# Side-chain requirements of a minibinder against a Streptomyces DUF2867 protein

The starting design is a 69-residue, three-helix minibinder directed at a DUF2867 domain-containing protein from Streptomyces. Its third helix lies along two helical stretches of the target, and its first helix covers the flank of one of them. All complexes described here are computational models, and every binding outcome is a prediction rather than a measurement.

Target sequence: MPLSRALPVHRTAVDPAGAHYASAFAAPVAGLPPLSPEAWARIVFEGAPVALQRCLYAAWRGGLGLRLGPRGARRHVLGWPITATGPGSITLEARSPLLTARNVIRTGGSLVTWSTFVHVTGRTGRAVWASAAPLHHQTVPLLLKRATREVAARA

Starting design: MDFRAFVEAVLRELTPEERRTFERRVEEVDRAVEEAGGNLEAVRPNEPLIKALLLAIILAEREERRARQ

The two are predicted to dock like this:
């Protein structure tokens, strides 16, 4: 049980698959209770403190213009429509006139991985995402690390 | 509550140190845009986005600090 040593969230390689932006971050979860990808997604997003959740939702809906649903609905995770599920993955996808964003959370072996894919539309879409991308890079590891601490605390 | 009012409400709940960090990081984002040859006028609609994401980061860093105590 690696409880006394926090293994860092690390950026890992991802195939862009034609997206204008792609990134992936992984956290080790060996020794943590096994959780489904949906459970991980809900802890990452809906398990965060409420003020943090509201900042994220505001940024996505108010800032990026993403079409989000109700924050508490079964077919959404913090407003993101669930567009695919599998035994080792969940896909959260939302669109605006300027961009489409897809977040994929995978579980496999000893890792939980959060991948993000963005397609932008036109110069405005490129500019909006270019402004957000560096902050996205900072946000994901913090949220993922918090989620692993939450899961460990529940054990 | 509208988006800008929400951002202001969260700002009021930050510590003075967190507010200074927020202000510094806003300026750093603006400078990075200018250095990349961007036009601040073209990214002005993104200001609320940047502020909301910076607040999320600051709140997440707060959680990290609390977890280390």
């Amino acid at each position: 049980m690696p409880l006394s040593r926090a293994l860092p969230v690390h950026r890992t390689a991802v195939d862009p698959a034609g997206a204008h932006y792609a990134s992936a971050f992984a956290a080790p979860v060996a020794g943590l209770p096994p959780l489904s990808p949906e459970a991980w997604a809900r802890i990452v997003f809906e398990g965060a403190p409420v003020a943090l959740q509201r900042c994220l939702y505001a940024a996505w809906r108010g800032g990026l213009g993403l079409r989000l649903g109700p924050r508490g609905a079964r077919r959404h995770v913090l407003g993101w429509p669930i567009t695919a599920t599998g035994p080792g993955s969940i896909t959260l996808e939302a669109r605006s006139p300027l961009l489409t964003a897809r977040n994929v959370i995978r579980t496999g072996g000893s890792l939980v991985t959060w991948s993000t894919f963005v397609h932008v539309t036109g110069r405005t879409g490129r500019a909006v995402w270019a402004s957000a991308a560096p902050l996205h890079h900072q946000t994901v590891p913090l949220l993922l690390k918090r989620a692993t601490r939450e899961v460990a605390a529940r054990a | 509550m509208d988006f800008r009012a929400f951002v202001e409400a969260v700002l009021r709940e930050l510590t003075p140190e967190e507010r200074r960090t927020f202000e510094r990081r806003v300026e750093e984002v603006d400078r990075a845009v200018e250095e990349a040859g961007g036009n601040l006028e073209a990214v002005r609609p993104n200001e609320p986005l940047i502020k909301a994401l910076l607040l999320a980061i600051i709140l997440a860093e707060r959680e990290e600090r609390r977890a280390r105590q």

Binder L49, L53 and I57 form a nonpolar strip across target A59, L64, A132 and L135, while binder F3, F6 and V10 cover the region around target C55 and A58. At one end of helix 3, binder N46 hydrogen-bonds to target S131. At the other, binder E64 forms salt bridges with target K145 and R149. Each mutant is built on and compared with the template, the best design so far, and substitutions always refer to the binder.

## The helix 3 strip and the helix 1 flank

The mutant L49H, I57L, E64K is predicted to be severely damaging. It yields no reliable docked arrangement, so its contacts are unknown. Plausibly, histidine is too polar for the patch at target A59 and L64, and lysine is repelled by target K145 and R149.

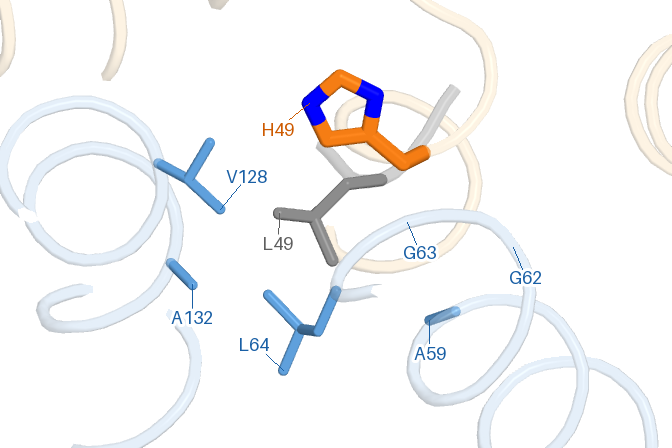
L49H is shown near target A59, G63 and L64, with the old side chain gray, the new one orange and target residues blue. Each close-up shows one of several predicted models, with close polar atoms joined by dashes; the description keeps to bonds found in a majority of the models.

F6M, V10L and I57L together are predicted to be tolerated, and the template stands. Of their positions' former partners, M6 keeps only target A58 and L57 only target Q138, while L10 adds target R54. These nonpolar exchanges seem to balance out, which makes I57L an unlikely sole cause of the previous loss.

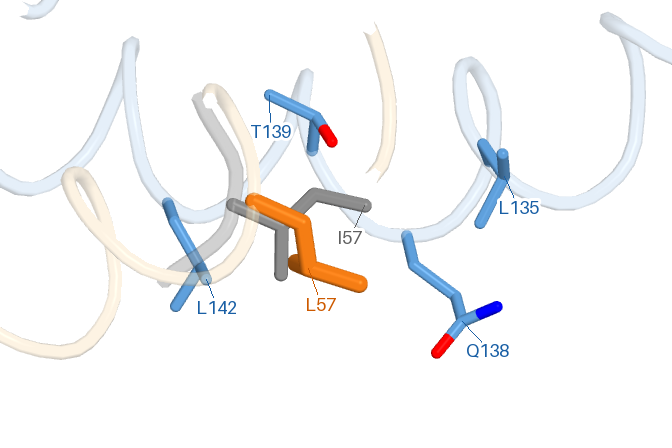
I57L is shown beside target L135, Q138, T139 and L142.

With G37R, L53M and A67R, predicted binding is weaker. Binder M53 gives up target A59 for H136, and R67 gains a salt bridge to target E150 but approaches the positive R146. Position 37 stays off the target. Altered central packing or charge repulsion may outweigh the new ion pair.

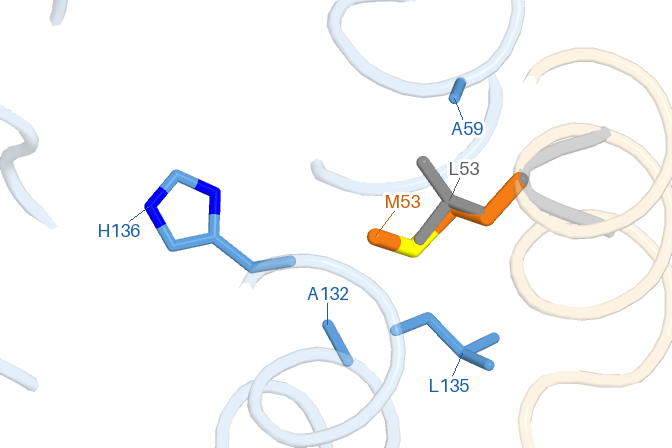
L53M is shown among target A59, A132, L135 and H136.

Combining V10Y, L59M and A60Y is expected to reduce affinity sharply. Binder positions 10 and 59 lose their hold on target C55 and on A51 and L52, respectively. Y60 reaches beyond target L142 to P49 and R146, but the binder shifts and helix 1 sheds contacts, suggesting that the aromatic rings are hard to accommodate.

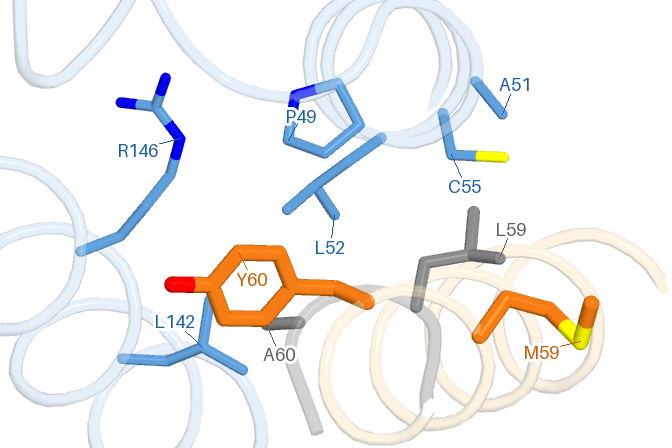
A60Y and L59M are shown with target P49, A51, L52 and L142.

F6Y, N46M and L49V are predicted to diminish binding greatly. Y6 trades target A58 for a hydrogen bond to the backbone of A51, M46 cannot hydrogen-bond to target S131 as asparagine does, and the shorter V49 no longer reaches target A59. Thinner packing there is one possible cause.

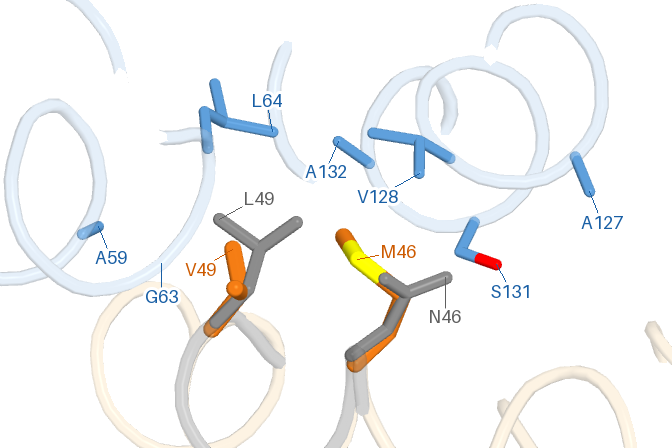
L49V and N46M are shown near target A59, L64, V128 and S131.

Predicted binding is weaker for L49P, E61D and A67G. P49 and G67 of the binder make no lasting contact, D61 only grazes target L142, and the binder changes position. Proline and glycine both tend to destabilize helices, so helix 3 itself may suffer.

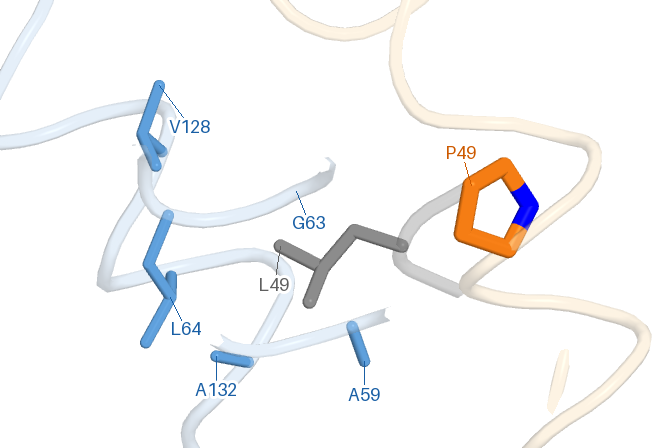
L49P is shown with target A59, G63 and L64.

## The start of helix 3 and the central patch

The set R20A, V43I, N46V is predicted to be advantageous and becomes the template. V46 keeps the packing on target V128 without the hydrogen bond to S131, and neither A20 nor I43 engages the target steadily. Binder E64 also loses its salt bridge to target R149. A nonpolar residue may suit target V128 better, but the contacts do not explain the gain.

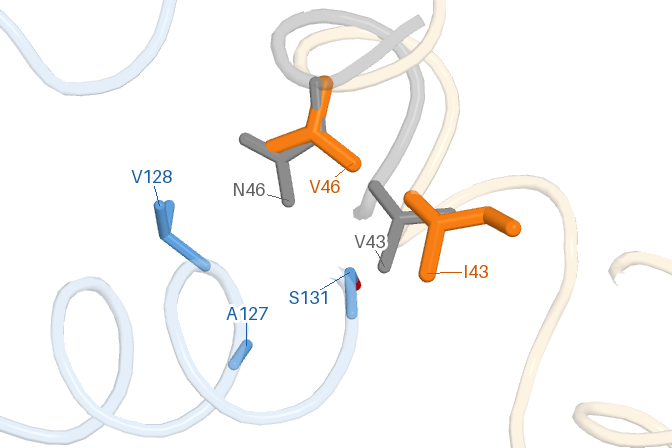
N46V and V43I are shown beside target A127, V128 and S131.

L49K, L53R and A60L are expected to reduce affinity drastically. K49 and R53 both leave target A59 as the binder moves, although R53 hydrogen-bonds to target T139 and L60 extends from target L142 to P49 and R146. Placing two positive charges on a greasy surface is the likely cost.

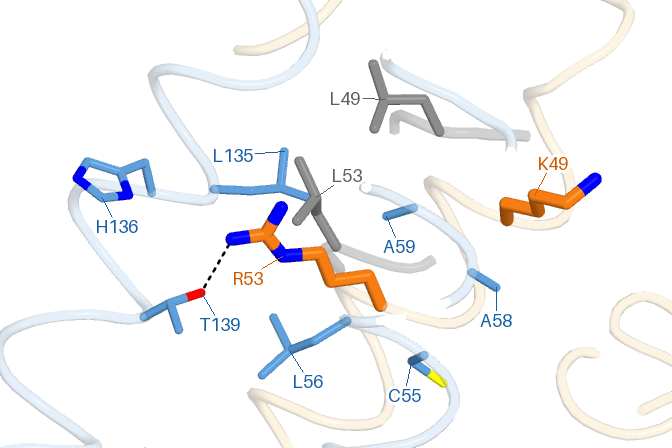
L53R and L49K are shown near target L56, A58, A59, L135 and T139.

V46L with R68M leaves predicted binding essentially unchanged, so the template is retained. Leucine packs on target V128 just as valine does. M68 removes a positive charge from beside target K145 but makes no contact itself, with no evident benefit.

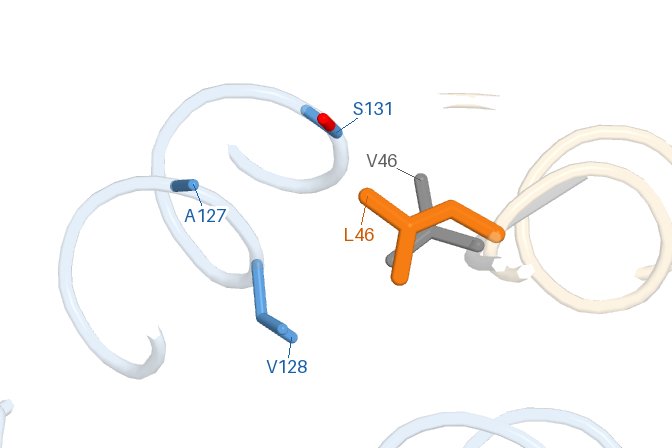
V46L is shown beside target A127, V128 and S131.

## Around target L135 and L142

F6Y, E23R and A60L are predicted to be tolerated, without displacing the template. Y6 retains only glancing contacts, R23 stays clear of the target, and L60 adds target L52, L143 and R146 to L142. Gains and losses may cancel. The result also points toward the charged residues, rather than A60L, as the problem in the L49K mutant.

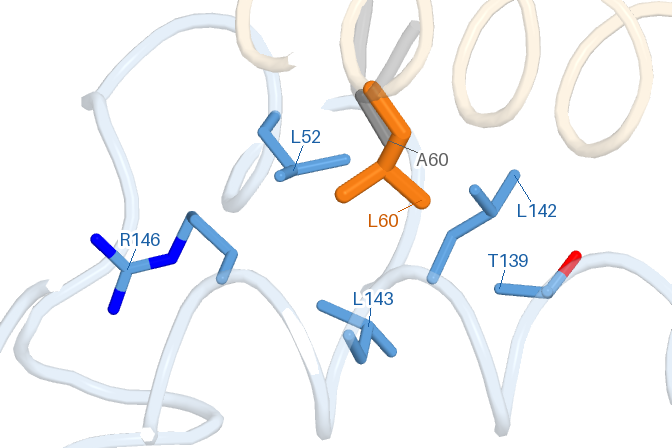
A60L is shown among target L52, L142, L143 and R146.

For F6Y, I43V and I57F, predicted binding is much weaker. Y6 and V43 merely brush target A51 and S131, respectively, while F57 abandons target L135, Q138 and T139 for L142. Since F6Y appears in a tolerated mutant and V43 is the starting residue, the bulky ring at 57 is the leading suspect.

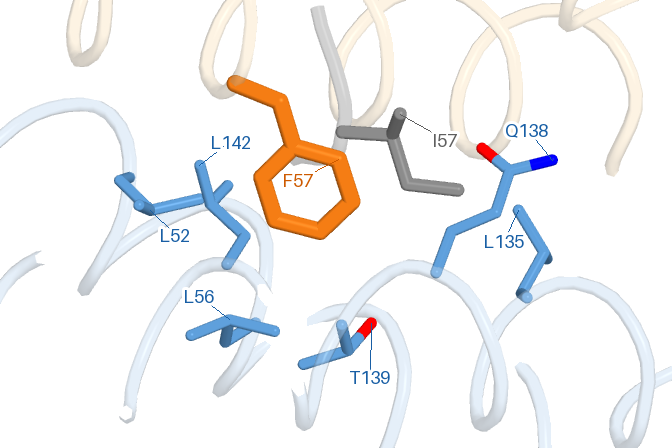
I57F is shown with target L135, Q138, T139 and L142.

L49I, I50V and E61K are predicted to be highly damaging, and no dependable binding mode emerges. In the template, these positions rest on the target's A59 patch, L135 and L142, respectively. Reshaped nonpolar side chains may fit poorly, or lysine may be unwelcome near target K145.

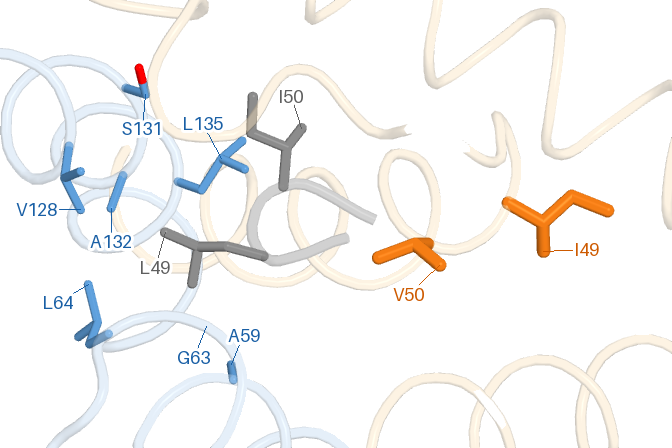
L49I and I50V, laid onto the template's pose, are shown near target A59, L64, S131 and L135.

## The margins of the interface

L14F with E27R is expected to enhance affinity, and both pass into the template. Neither position has a lasting target contact before or after. Binder L49 gains target A132 and binder F3 loses target G63, hinting at an indirect adjustment, but the cause remains unclear.

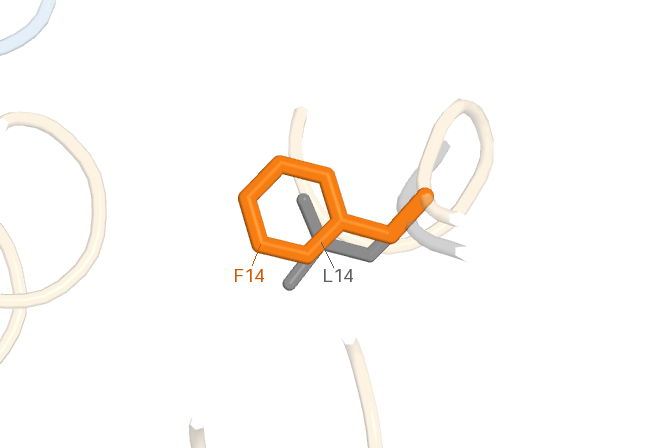
L14F is shown with no target residue close enough to be drawn.

L54V, E61F and E64Y are predicted to diminish binding steeply. The three positions still touch target L135, L142 and K145, respectively, but tyrosine cannot form the salt bridge to K145. The binder shifts, and its I50 leaves target L135. Losing both acids beside a basic surface probably contributes.

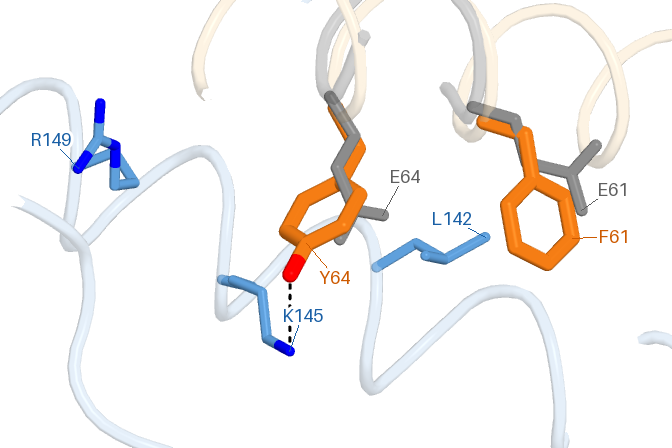
E64Y and E61F are shown beside target L142, K145 and R149.

E34R with A42I is predicted to be neutral and is not carried forward. R34 remains away from the target, and I42 comes just within reach of target R123 and A127, apparently too lightly to matter.

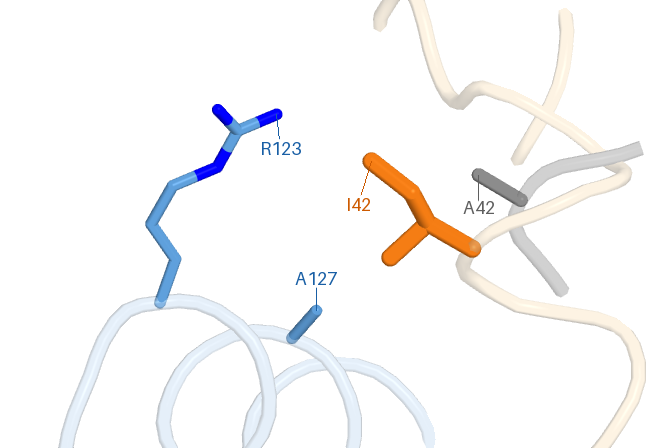
A42I is shown with target R123 and A127.

With A42I, E47M and L55A, predicted binding is stronger, and this mutant becomes the template. I42 now packs on target A127, M47 makes no steady contact, and A55 gives up the leucine's contact with target C55. The binder resettles: helix 1 loses some packing, while R25 and V29 of helix 2 meet target Q138 and S131. Because A42I brings no gain in the preceding mutant, the benefit probably depends on its companions and the new orientation.

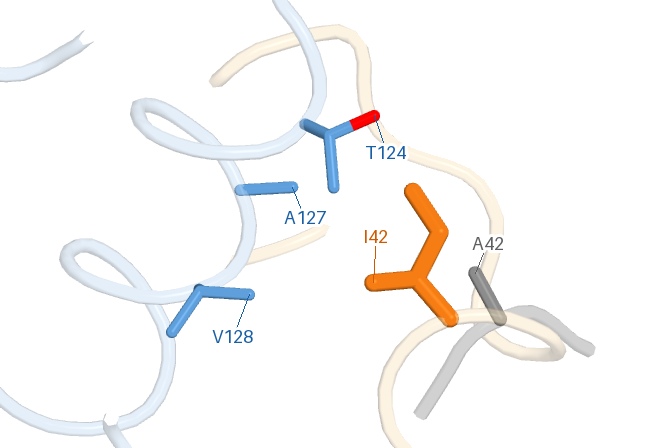
A42I is shown near target T124, A127 and V128, with the old binder laid onto the new pose.

## The interface as a whole

The best design overall carries L14F, R20A, E27R, A42I, V43I, N46V, E47M and L55A. Its predicted binding is far stronger than that of the starting design, and its interface is modeled with confidence.

Final design: MDFRAFVEAVLREFTPEERATFERRVREVDRAVEEAGGNLEIIRPVMPLIKALLAAIILAEREERRARQ

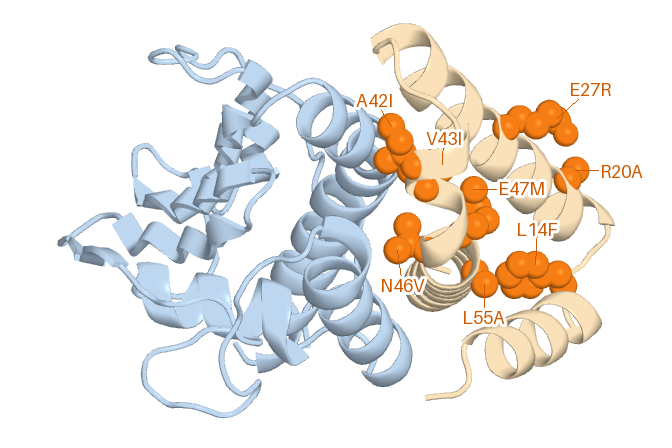
The final complex is shown with the target pale blue, the binder pale orange and side chains that differ from the start as orange spheres.

The predictions favor an aliphatic core on binder helix 3, with L49 against target A58 and G62, and I50, L53, L54 and I57 around target L135. Every mutant that replaces binder L49 or L53 fares worse, although none isolates either position. The start of helix 3 suits nonpolar side chains, with isoleucine at 42 and 43 and valine or leucine at 46. At the far end, the models favor glutamates at 61 and 64, beside target L142 and the basic K145, R146 and R149. Binder F3 and F6 cover target A58, A51 and C55, while R25, V29, A32 and V33 extend the interface over target S131, P134 and Q138.

Because the substitutions come in groups, the cautions are inferences. The predictions disfavor charge or proline in the nonpolar strip, aromatic bulk at binder positions 57 and 60, and replacement of the glutamates near the target's basic patch.